The surface this binder covers is made mostly of loops. One carries a pair of prolines, an isoleucine and an aspartate, and a neighbouring loop offers a threonine, a serine and an arginine. They belong to UPF0235 protein F4X65_04265, from a Chloroflexota bacterium.

Here is the target: MARIRVRVQPKASSNQVLDFRNGVLRVRVAAPPIDGKANAAVLDVVAKFLGVPRKDARIIRGATSREKMIEVENIDEEFLLRRLRAAERQSNERQPNERQSIEQRGR

And here is our starting design, a helical minibinder of 66 residues: QFADDDELYDFLSEFGNAFLAYAKRTLSRRSLREFERLVKKGDWGPFARALRNKFGPAIERFLRER

In silico complex, binder last:
């Protein structure tokens, strides 16, 4: 079981993880913050990013705030830290380095 | 009051569920169904436009009555 601090960047055109910085995972969501829609989108994005089933992620704090605490079950802690570090590196770059790395590896 | 998308978003972040409850109590059946359908679609752009174009007066009444 792991707990992740999440900061929501709203009014996006799509749902995605932006970066991980200062212990906070920043996510972008398209859904309005009403009737649970934004929260559902946040959980969908975070669960997808971490590779866990949607049912294994829940907001345990900050349901009405842009700053949330999300609890995730059934995730390997070493894998979690690796994913968060990848998001940290992604945010520091102008273009997706994952695509460049894959292309260089395949050459 | 809601010409700025950021102001509208912040309103909903703080009051969205209370406004939904108010809307269920005060809007016509037809208007409420339209509002709820837009919420269900989950897309900010179309939702925000509809709020400004149709539901602005309801939001203003809600704010005055709180």
């Amino acid at each position: 079981m792991a707990r992740i601090r999440v900061r929501v960047q709203p009014k996006a055109s799509s749902n995605q993880v932006l970066d991980f910085r200062n212990g906070v995972l920043r996510v972008r969501v398209a859904a309005p913050p009403i009737d649970g829609k934004a929260n559902a989108a946040v959980l969908d994005v975070v669960a997808k990013f971490l590779g866990v089933p949607r049912k294994d992620a829940r907001i345990i704090r900050g349901a009405t705030s842009r700053e949330k605490m999300i609890e995730v079950e059934n995730i390997d802690e070493e894998f979690l830290l690796r994913r968060l570090r990848a998001a940290e590196r992604q945010s520091n770059e102008r273009q997706p380095n994952e695509r460049q790395s894959i292309e260089q590896r395949g050459r | 009051q809601f010409a700025d998308d950021d102001e509208l978003y912040d309103f909903l972040s703080e009051f969205g569920n209370a406004f939904l409850a108010y809307a269920k109590r005060t809007l016509s059946r037809r208007s409420l169904r339209e509002f709820e359908r837009l919420v269900k679609k989950g897309d900010w752009g179309p939702f925000a436009r509809a709020l400004r174009n149709k539901f602005g007066p309801a939001i203003e009444r809600f704010l005055r009555e709180r």

Every structure and outcome we discuss is computed by a model, not measured. Each round alters the baseline, the best design so far.

We begin with proline in place of the binder's Arg29, a second-helix residue with no lasting target contact. This leaves an equally good binder, by prediction. Proline makes no contact either, and the model seems to tolerate it here. We keep the starting design.

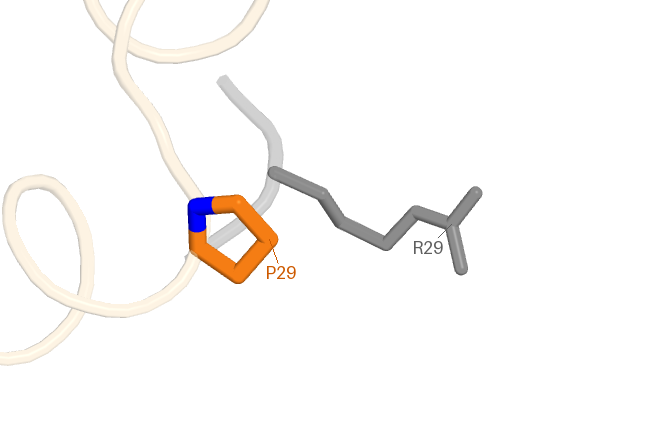
Proline in place of Arg29, with no target residue nearby; in these close-ups old side chains are gray, new ones orange and target residues blue. Only one of the repeated predictions is pictured each time, with dashes for its possible hydrogen bonds; the discussion ignores those that don't recur across predictions.

Next come serine in place of Asp5, which grazes the target's Lys11, and histidine in place of Phe47, which rests on the target's Pro32 and Ile34 from the third helix. The pair is strongly unfavorable for predicted binding. The model cannot place the variant reliably, and we discard it. A polar ring may suit that greasy patch poorly, though the changes are not separated.

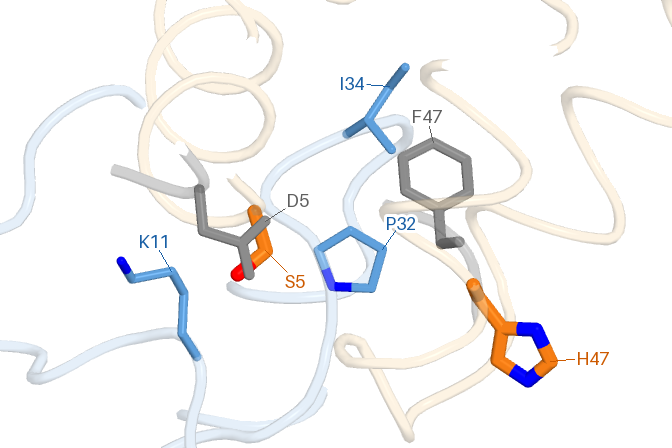
Histidine at 47 and serine at 5, laid onto the earlier pose beside target Lys11, Pro32 and Ile34.

Now we put asparagine in place of Asp6, which forms a salt bridge with target Lys11, and aspartate in place of Asn17, which hydrogen-bonds to the backbone of target Asp35. Where these first-helix changes are made, predicted affinity is roughly preserved. Both new residues hydrogen-bond to the old partners, and binder Asp5 picks up the salt bridge, which may compensate. The baseline stays.

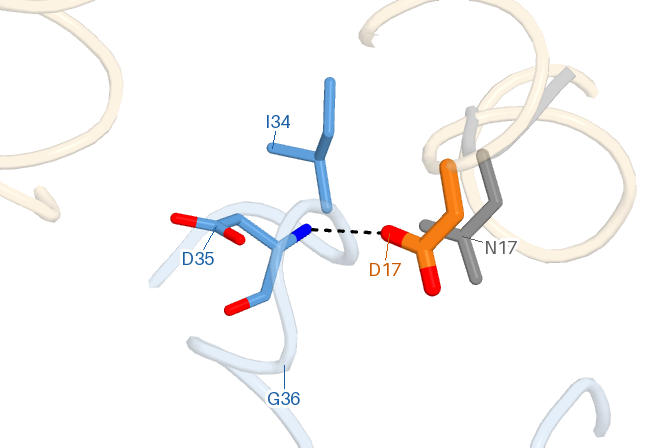
Aspartate in place of Asn17, with target Ile34, Asp35 and Gly36.

Then we try tryptophan in place of both Asp6 and Asp10, salt-bridged to the target's Lys11 and Arg66 respectively. Here the changes lower modelled binding. Trp6 lies against target Pro10, Lys11 and Arg105, and Trp10 against Arg66, but bulk apparently does not repay the lost charge pairing. We keep the aspartates.

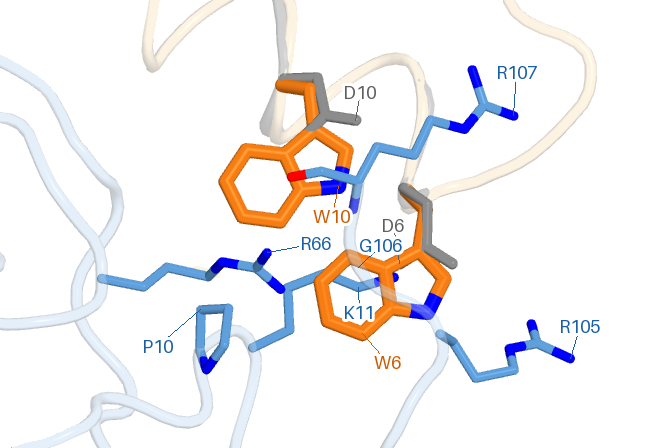
Tryptophans at 6 and 10, the old binder laid onto the new pose, with target Pro10, Lys11, Arg66 and Arg105.

The next round has lysine in place of Leu12, which leans on target Pro33 from the first helix, and tyrosine in place of Phe47, over Pro32 and Ile34. Due to these changes, the predicted interaction is badly undermined. No trustworthy pose emerges, and neither is kept. A charge and a hydroxyl are both costly to bury against hydrocarbon, so either could be responsible.

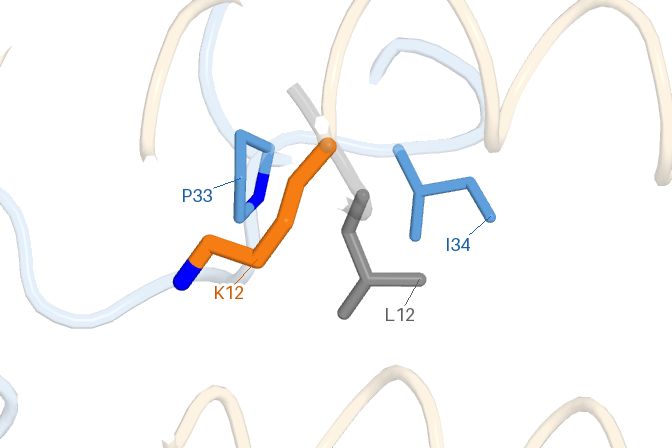
Lysine in place of Leu12, with target Pro33 and Ile34.

Now take arginine in place of Asp43, a loop residue brushing target Ala30 and Pro32, with aspartate in place of Phe47 on its Pro32 and Ile34 patch. This variant gives a loss in predicted affinity. Arg43 hydrogen-bonds to the backbone of target Ala12 and Ser13, but Asp47 holds nothing, and binder Asp6 shifts from Lys11 to Arg66. The new bonds probably cannot replace the ring's packing. The baseline stands.

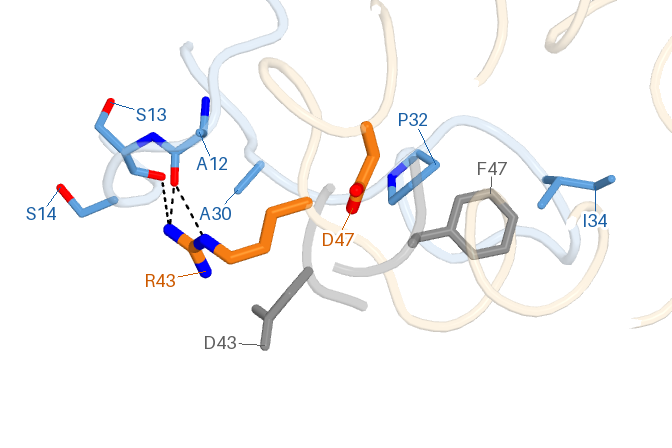
Arginine at 43 and aspartate at 47, with target Ala12, Ser13, Ala30, Pro32 and Ile34.

We turn to methionine in place of Ser13, which touches target Pro33 from the first helix, and arginine in place of Ala48, which has no regular contact. These leave a stronger binder in the model. Met13 keeps Pro33 and reaches the target's Thr64 and Ser65, while Arg48 stays clear and several contacts with target Lys11 disappear. A flexible nonpolar chain spanning both loops is the likely reason, though it is not tested alone. Both changes enter the baseline.

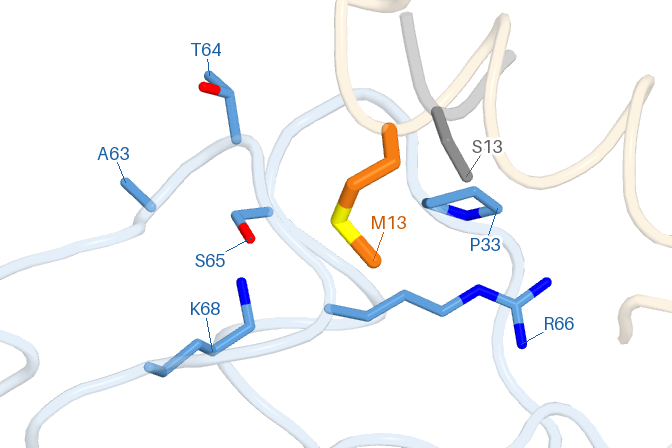
Methionine in place of Ser13, with target Pro33, Thr64, Ser65 and Arg66.

Next are serine in place of Asp6, now salt-bridged to target Arg66, and tyrosine in place of Leu20, which meets target Ile34 and Asp35 from the first helix. The pair is about neutral for predicted binding. Ser6 hydrogen-bonds to Arg66 and Tyr20 keeps leucine's partners, so each seems an adequate substitute. We carry neither forward.

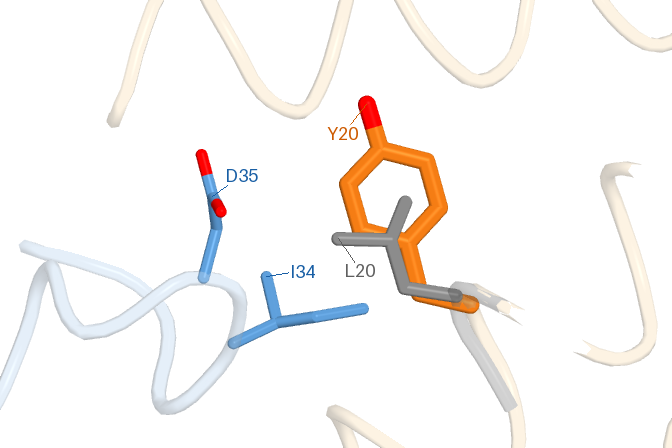
Tyrosine in place of Leu20, with target Ile34 and Asp35.

Consider glutamine in place of Met13, against target Pro33, Thr64 and Ser65, and isoleucine in place of Phe35, which touches target Ile34 from the second helix. Where these changes are made, predicted affinity slips. Gln13 reaches the same residues with a more polar tip, and Ile35 loses its hold on the target. Either could weaken the nonpolar packing, and the baseline is unchanged.

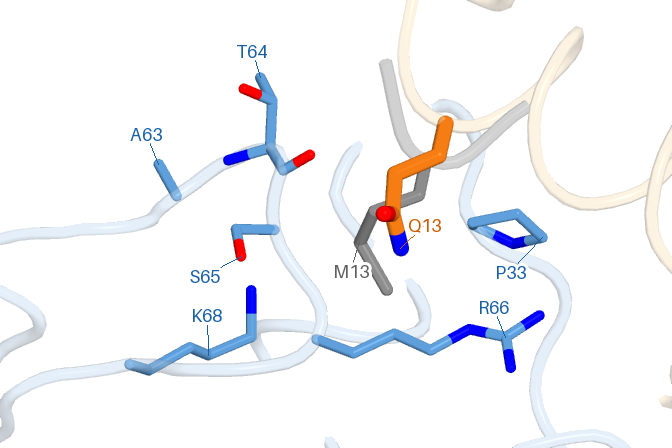
Glutamine in place of Met13, with target Pro33, Thr64 and Ser65.

Now we have phenylalanine in place of that same Met13, and leucine in place of Gly16, which just skims target Pro33 and Ile34. Here the changes sharply lower expected binding. The model finds no convincing arrangement, so we drop both. Two bulkier residues, a helical turn apart, may leave too little room for the target's loop.

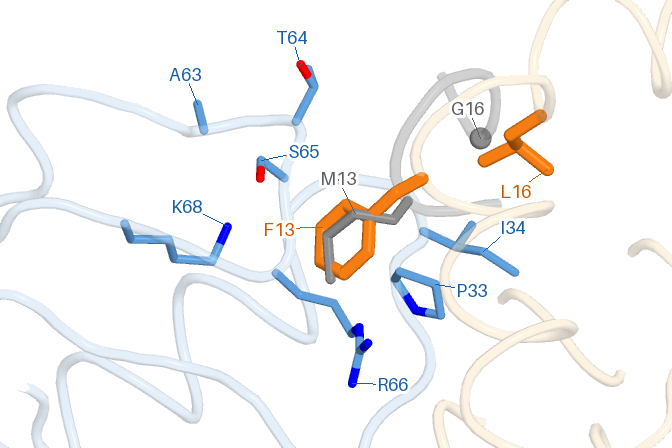
Phenylalanine at 13 and leucine at 16, with target Pro33, Ile34, Thr64 and Ser65.

Then comes leucine in place of Phe35, on target Ile34, with asparagine in place of Phe47, on Pro32 and Ile34. Due to this pair, the modelled interaction is severely undermined. Neither new residue keeps a stable contact, and binder Asn17, Leu20 and Val39 all let go of target Asp35. Removing both rings probably dismantles the pocket around Ile34. We retain the phenylalanines.

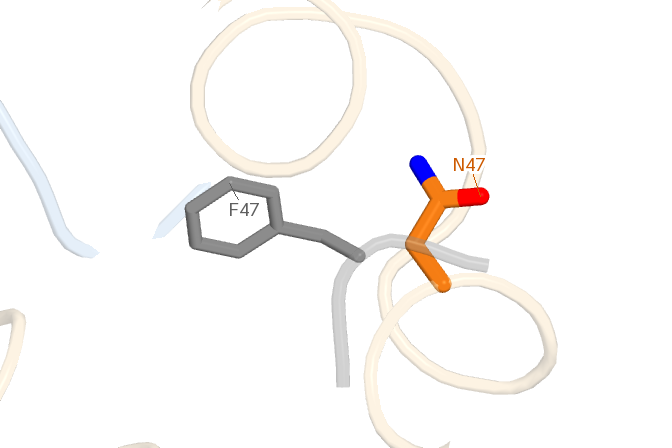
Asparagine in place of Phe47, the old binder laid onto the new pose, with no target residue close enough to draw.

In the second helix we put leucine in place of Glu36, which has no lasting contact, and isoleucine in place of Val39, which meets target Ile34 and Asp35. This variant gives a gain in predicted affinity. Leu36 stays off the target, while Ile39 sits against Ile34 and Lys37. The extra carbon may fill the space better, although leucine could contribute by favoring the helix. Both join the baseline.

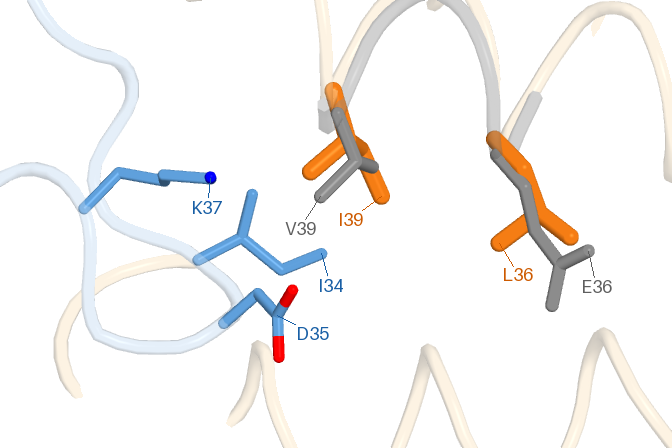
Isoleucine at 39 and leucine at 36, with target Ile34, Asp35 and Lys37.

Next is methionine in place of Leu20, which currently rests on target Asp35. That leaves a binder predicted to be about as good. Met20 also reaches Ile34, but binder Asn17 loses its hydrogen bond to the Asp35 backbone, and the effects may cancel. Leucine stays.

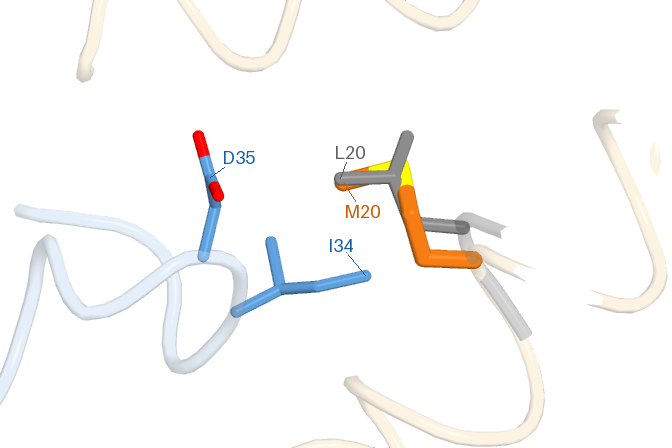
Methionine in place of Leu20, with target Ile34 and Asp35.

We now try tryptophan in place of Met13, which touches target Pro33, Thr64, Ser65 and Lys68, and phenylalanine in place of Asp43, at the fringe of Ala30 and Pro32. The combination is very unfavorable for computed binding. It yields no dependable pose and is set aside. As with phenylalanine at 13, a rigid ring may not fit between the loops, but again a second change clouds the answer.

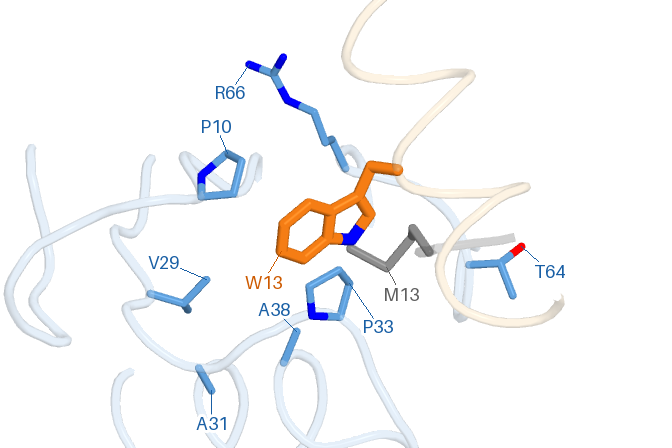
Tryptophan in place of Met13, with target residues including Pro10, Pro33, Thr64 and Arg66.

Now consider aspartate in place of Phe15, a first-helix residue with no consistent target contact. Where this change is made, predicted affinity climbs. Asp15 does not engage the target either, so the contacts offer no explanation. It becomes part of the baseline.

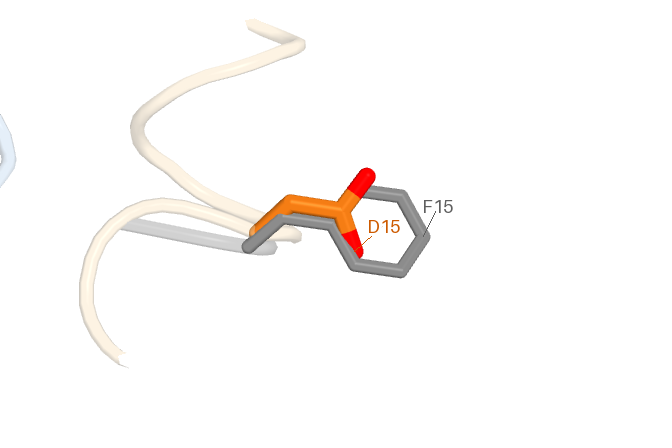
Aspartate in place of Phe15, with no target residue close enough to draw.

We also put methionine in place of Leu12, on target Pro33, and isoleucine in place of Phe47, on Pro32 and Ile34. Here the changes greatly lower predicted binding. Met12 touches Pro33 and Ile34, but Ile47 reaches only Pro32, and binder Leu20 and Ile39 lose contacts with target Asp35. Being nonpolar may not be enough at 47, although methionine could share the blame. Neither is kept.

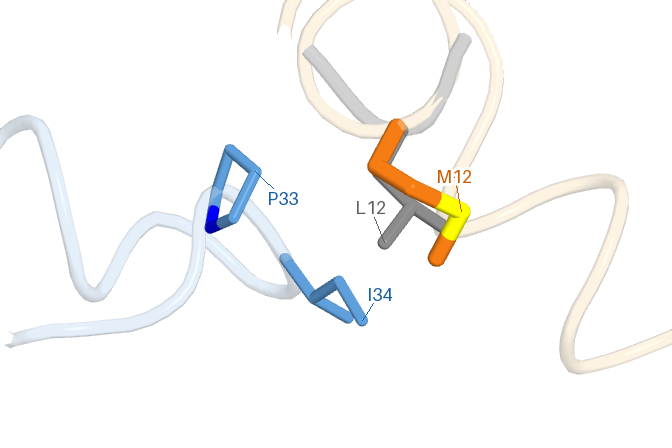
Methionine in place of Leu12, with target Pro33 and Ile34.

Our best design therefore carries Met13, Asp15, Leu36, Ile39 and Arg48. It is predicted to bind far better than the start, with a confidently modelled interface.

Its sequence is: QFADDDELYDFLMEDGNAFLAYAKRTLSRRSLREFLRLIKKGDWGPFRRALRNKFGPAIERFLRER

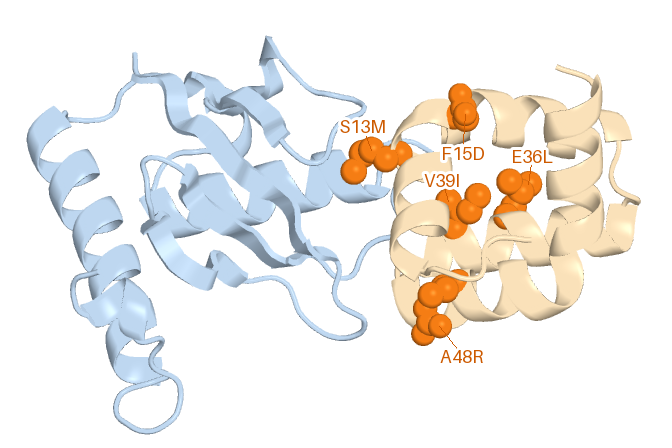
The final complex, target pale blue and binder pale orange, with side chains that differ from the start as orange spheres.

So what does this target want? The predictions favor a close nonpolar wrap around its Pro32, Pro33 and Ile34. On the binder, Tyr9 and Leu12 cover Pro33, Trp44 covers both prolines and makes a backbone hydrogen bond to target Ala30, and Phe47 spans Pro32 and Ile34. Every variant replacing Phe47 fares worse, though each includes another change. The favored designs have flexible methionine at 13, reaching target Thr64 and Ser65, and isoleucine at 39, against Ile34, Asp35 and Lys37.

At the rim, the model favors aspartates at binder positions 6 and 10, facing target Arg66, though small polar residues appear to serve at 6, and position 20 accepts leucine, methionine or tyrosine. It also prefers aspartate to phenylalanine at 15, without direct contact. The predictions counsel against trading both rim aspartates for bulky rings, crowding 13 and 16, shrinking Phe35, or bringing charged or polar groups onto the proline patch.